Swap by swap on a nanobody against a Pseudomonas tohonis DUF3509 protein

The target is a DUF3509 domain-containing protein from Pseudomonas tohonis: MHGQPSALDIQMTLQGRLPGCEVSVAFEGDDRFALHILNGATGEAFSVPGLPLAEYGSRRRLAKLGKQIFEDMVLLKAGVPIGRIHRQGTAIASTSDPRVPPGSAPARQG

The starting binder is a 114-residue nanobody (VHH): QVQLVESGGGLVQAGGSLRLSCAASGSLSNVYYMGWYRQAPGKQRELVAAIDNSDRISYADSVKGRFTLSRDNAKNTVYLQMNSLKPEDTAVYYCNVDDGEDYWGQGTQVTVSS

The site centres on the target's helix from L8 to R17, with C21 and E22 on a strand and R59 on another helix. The binder's L47, A50 and Y33 cover target M12, its Y32 lies over target G16 and R17, and its D98, D102 and R56 form salt bridges with target R17, R59 and E22, respectively. Numbering is sequential along each chain, not Kabat or IMGT. All structures and effects of swaps here are computed predictions, not measurements.

The first variant is Y32P, replacing the CDR1 tyrosine that rests against target G16 and R17. The predicted outcome for engagement of the target is a loss. The binder can no longer be placed reliably. Proline removes the aromatic ring and restricts the backbone, and either could be responsible.

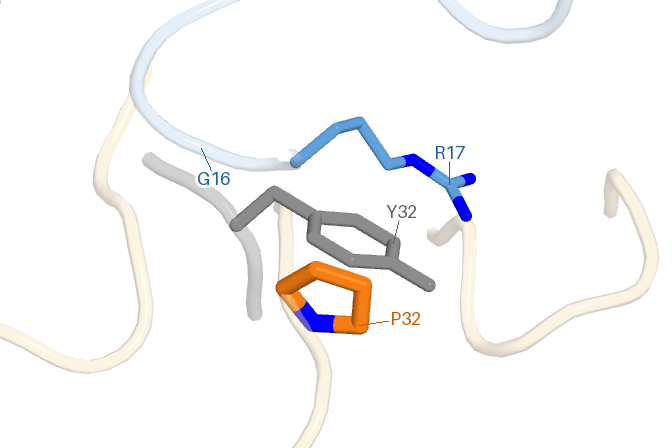
Y32P beside target G16 and R17, with the old side chain in gray, the new one in orange and target residues in blue. Dashes in these pictures mark polar contacts in a single prediction; a bond that most other predictions lack is treated as absent in the text.

D98E lengthens the CDR3 acid that pairs with target R17. Against the parent sequence, meaning the best design so far, it raises predicted affinity. E98 keeps that salt bridge and also leans on target R59, probably thanks to its extra methylene, although binder R56 loses its bridge to target E22. D98E is carried forward.

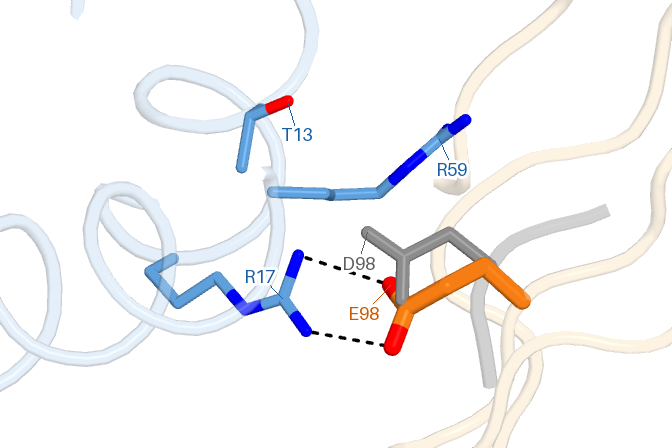
D98E with target T13, R17 and R59.

Y33V shrinks a CDR1 tyrosine that contacts target M12 and R59 and hydrogen-bonds to the latter. It leaves modelled binding about unchanged, and the parent sequence stays. Valine retains only the M12 contact, which suggests that the tyrosine's interactions with R59 bring little net benefit.

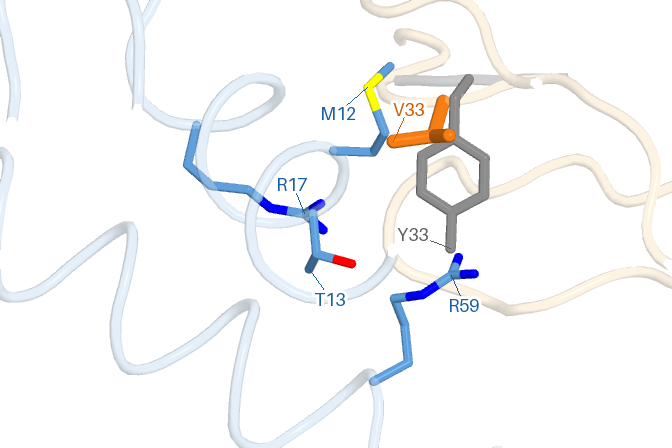
Y33V with target M12, T13, R17 and R59.

Y32R puts a long cation in place of the ring over target G16 and R17. It is expected to weaken binding greatly. No dependable binding geometry emerges, but losing the ring and setting a positive charge beside R17 are both plausible costs.

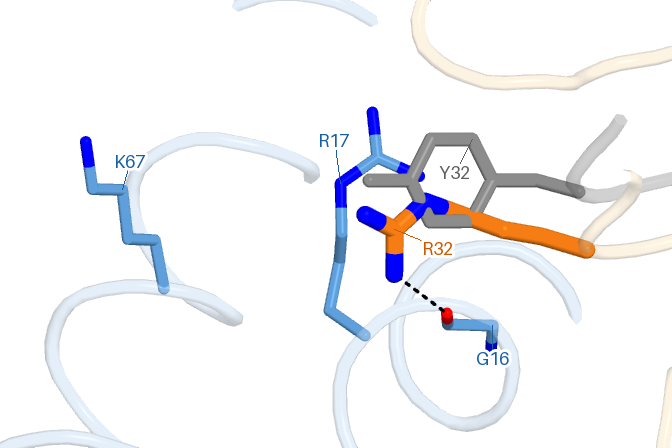
Y32R with target G16, R17 and K67.

Y32Q offers a neutral amide where the tyrosine meets target G16 and R17. Predicted affinity goes down sharply, again with the binder's placement uncertain. Since glutamine is uncharged, the missing ring is a likelier common cause at this position than repulsion.

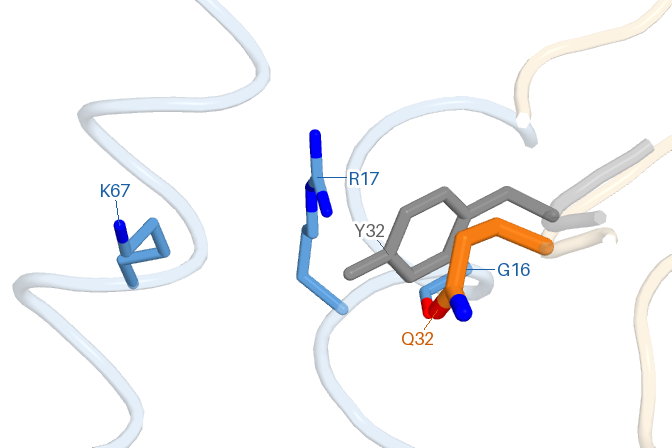
Y32Q with target G16, R17 and K67.

N53L, in CDR2, replaces an asparagine that only grazes target G16 in the parent sequence. The computed result is a loss of engagement, with no trustworthy complex to inspect. A purely hydrophobic side chain may be poorly suited to a spot beside the target's polar backbone.

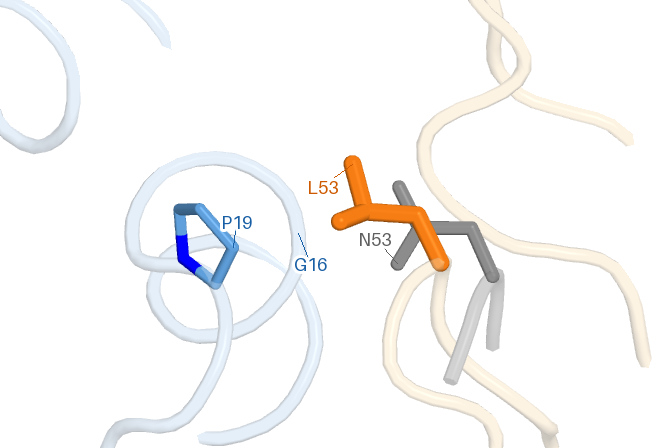
N53L with target G16 and P19.

N53H exchanges the same asparagine, at the edge of target G16, for a polar ring. Predicted affinity stays near baseline, and the swap is not kept. Histidine brushes G16 just as lightly, so polarity may matter more here than exact shape.

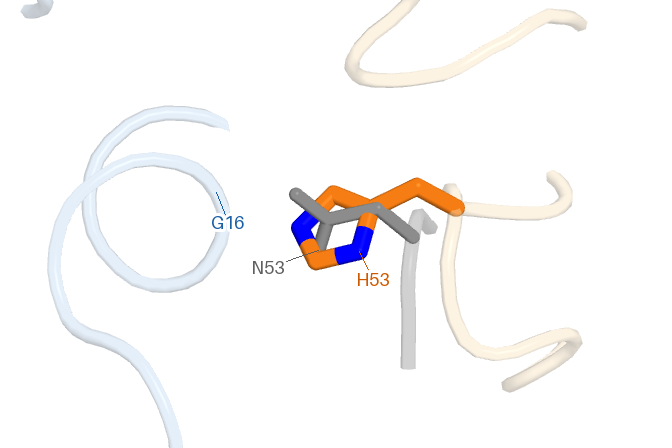
N53H with target G16.

G100F adds a large aromatic group to a CDR3 glycine in marginal contact with target R17. It greatly weakens modelled binding, and the binder finds no well-defined placement. There may be no room for the ring, or the loop may need a backbone conformation that glycine adopts most easily.

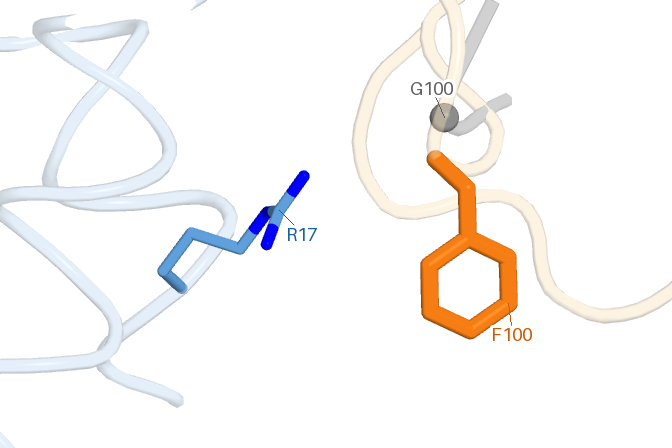
G100F with target R17.

G100L tries an aliphatic side chain on that glycine next to target R17. It is expected to weaken binding severely. The complex is again too uncertain to read, but the trouble appears to extend beyond aromatic rings.

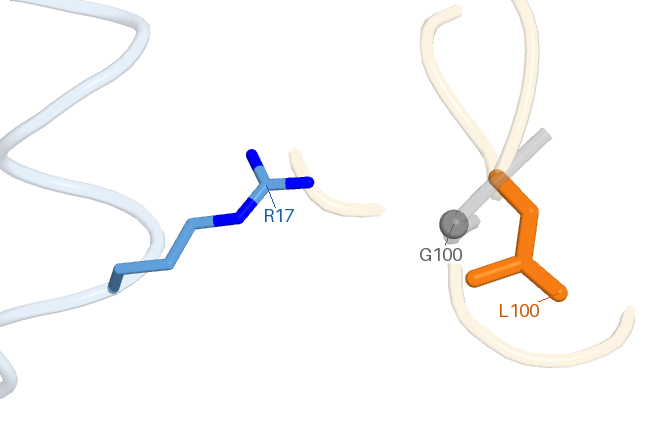
G100L with target R17.

S29T adds a methyl group to a CDR1 serine with no consistent target contact. Predicted affinity stays about the same. Threonine makes no lasting contact either, as fits a conservative swap outside the interface, and the parent sequence keeps serine.

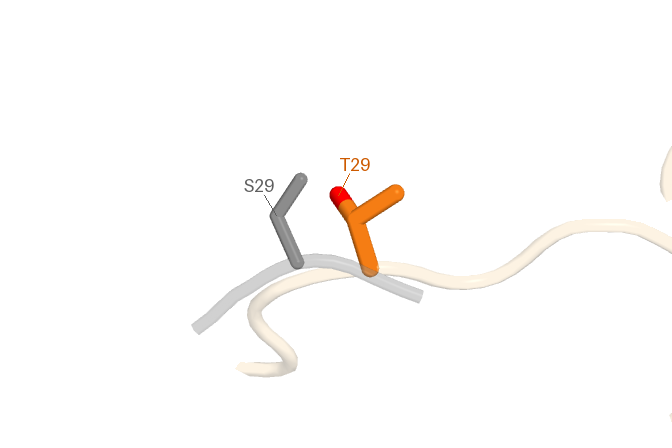
S29T, with no target residue close enough to draw.

G100D places an acid where the glycine skims target R17. The predicted effect on engagement is a loss. With the binder's position unresolved, there is no evidence of a new salt bridge, and a complementary charge apparently cannot make up for losing glycine.

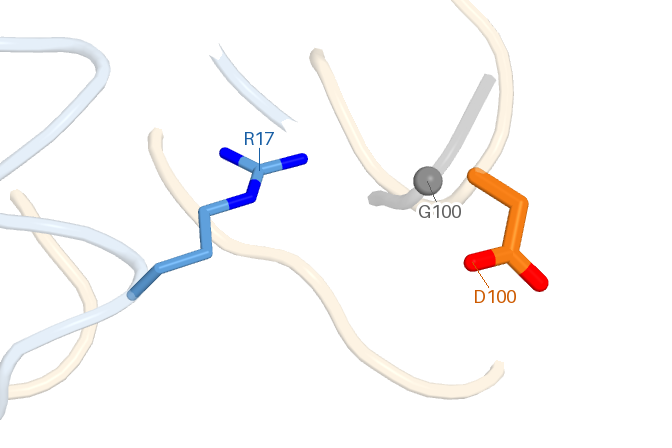
G100D with target R17.

S58G removes a CDR2 side chain that sits against target L8 in the parent sequence. Relative to that baseline, it raises predicted affinity by a large margin. G58 only lightly touches target L8 and M12, but contacts shift elsewhere: binder L47 gains target D9, binder S54 and R56 hydrogen-bond to the backbone of target G20, and binder Y33 leaves target M12. Removing the side chain may let the binder settle differently against the helix. S58G joins D98E in the parent sequence.

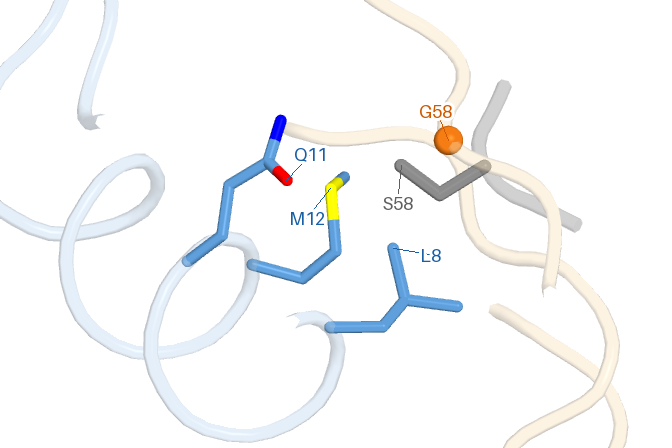
S58G with target L8, Q11 and M12.

G100D is now made with S58G present, the glycine still just reaching target R17. It weakens modelled binding. D100 holds no stable contact, and although binder E98 gains a salt bridge to target R59, the hydrogen bonds to target G20 disappear, as does the packing of binder D102 against R59. The swap seems to disturb the fit well beyond its own position.

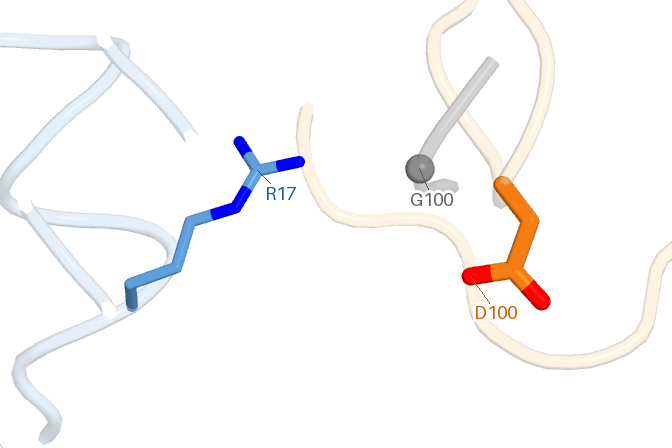
G100D in the S58G background, with target R17.

Y33Q replaces a tyrosine that now lies against target R59 and hydrogen-bonds to it. This swap is expected to improve binding. Glutamine keeps the hydrogen bond with less bulk, while binder L47 loses target M12 and the bonds to target G20 go. These contacts do not readily explain the gain. Y33Q is carried forward.

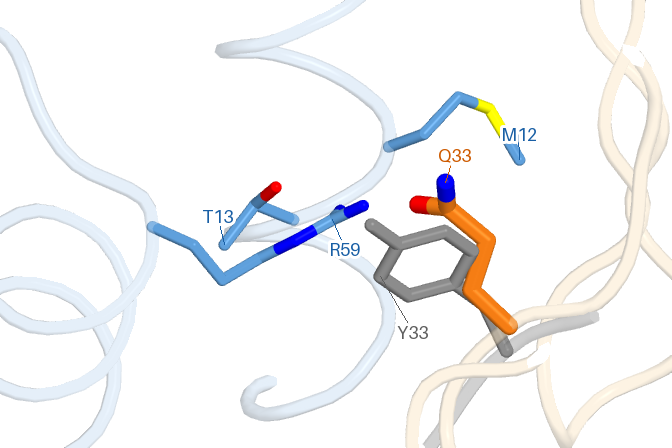
Y33Q with target M12, T13 and R59.

G100D goes into this updated parent sequence, where the glycine remains at the fringe of target R17. Predicted affinity goes down. The aspartate has no steady partner, binder E98 again gains a bridge to target R59, and binder Q33 loses its hydrogen bond there. A penalty that recurs across backgrounds points to a preference for glycine itself.

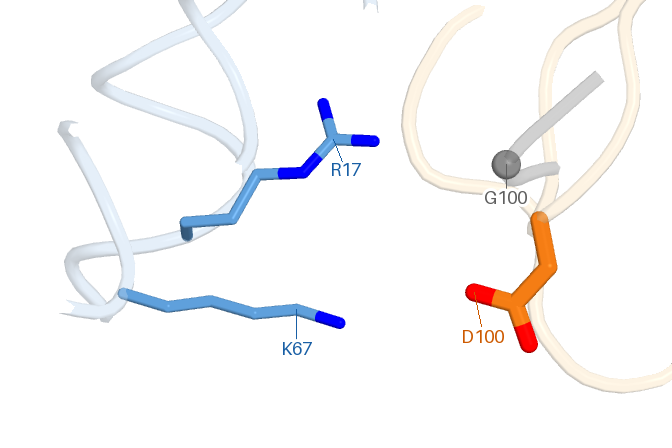
G100D in the Y33Q background, with target R17 and K67.

D99N neutralises a CDR3 aspartate that has no persistent contact with the target. The computed outcome is essentially no change, and the swap is not adopted. N99 also stays unengaged. Hydrogen bonds from binder Q33 and N96 to target R59, and from binder D52 to target Q15, drop out, so individual modelled bonds may carry little weight.

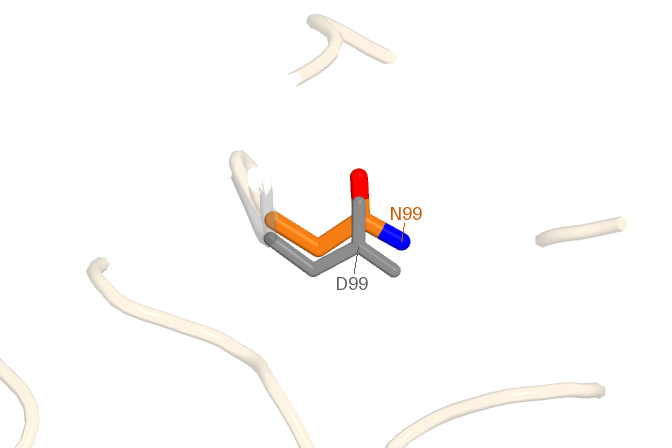
D99N, with no target residue close enough to draw.

Y32E substitutes an acid for the ring covering target G16 and R17. Compared with the parent sequence, it lowers predicted affinity steeply. E32 still contacts R17, but forms no salt bridge and leaves G16. Binder Q33 loses its bond to target R59 and binder D52 loses target M12 and Q15, while binder W104 picks up target M1. The likely lesson is that a flat ring fits over the helix at G16 in a way that opposite charge cannot replace.

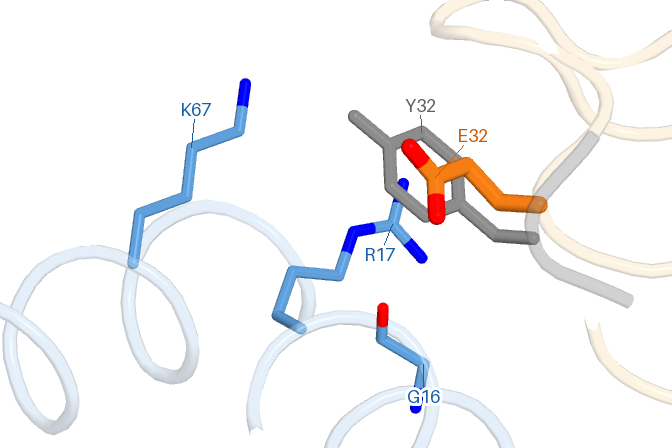
Y32E with target G16, R17 and K67.

Q33E turns the amide that hydrogen-bonds to target R59 into an acid of similar size. It weakens predicted binding, even though E33 forms a salt bridge with R59 and contacts target M12. The contacts alone do not account for this. Possibly the charge is costly to desolvate, or is repelled by binder E98 and D102, already gathered around R59.

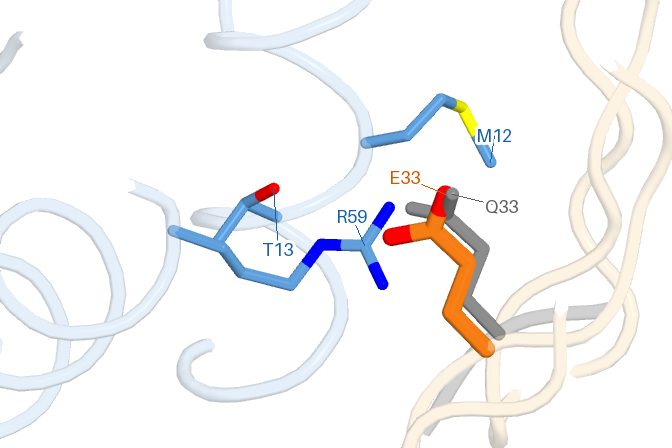
Q33E with target M12, T13 and R59.

The best design overall is Y33Q+S58G+D98E, with a confidently modelled interface and far better predicted binding than the start: QVQLVESGGGLVQAGGSLRLSCAASGSLSNVYQMGWYRQAPGKQRELVAAIDNSDRIGYADSVKGRFTLSRDNAKNTVYLQMNSLKPEDTAVYYCNVEDGEDYWGQGTQVTVSS

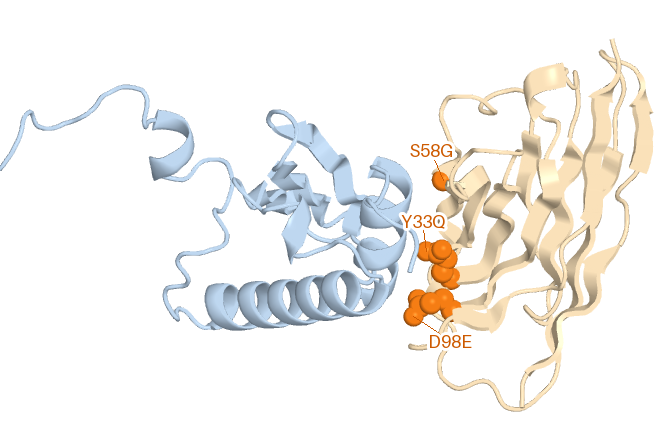
The whole final complex, with the target in pale blue, the binder in pale orange and the swaps Y33Q+S58G+D98E as orange spheres.

The predictions favor a binder that fits closely along the target's helix and engages both R17 and R59. On the R17 side, that means tyrosine at binder position 32, covering target G16 and R17, and glutamate at 98, long enough to pair with R17 while touching R59. Around target R59, they favor the acid at binder 102 together with neutral hydrogen-bonding groups at Q33, Y37 and N96.

Along the rest of the helix, binder L47 and A50 supply nonpolar contact with target L8, D9 and M12, and binder D52 and R56 hydrogen-bond to target Q15, with R56 also reaching the backbone of target C21. These binder positions, like 37, 96 and 102, are never varied, so their roles rest on the modelled contacts alone.

The predictions also favor glycine at binder positions 58 and 100 and a polar residue at 53, while conservative swaps at 29 and 99 make little difference. They argue against removing the ring at 32, putting leucine at 53, adding a side chain at 100, or installing an acid at 32, 33 or 100 simply because a target arginine is nearby.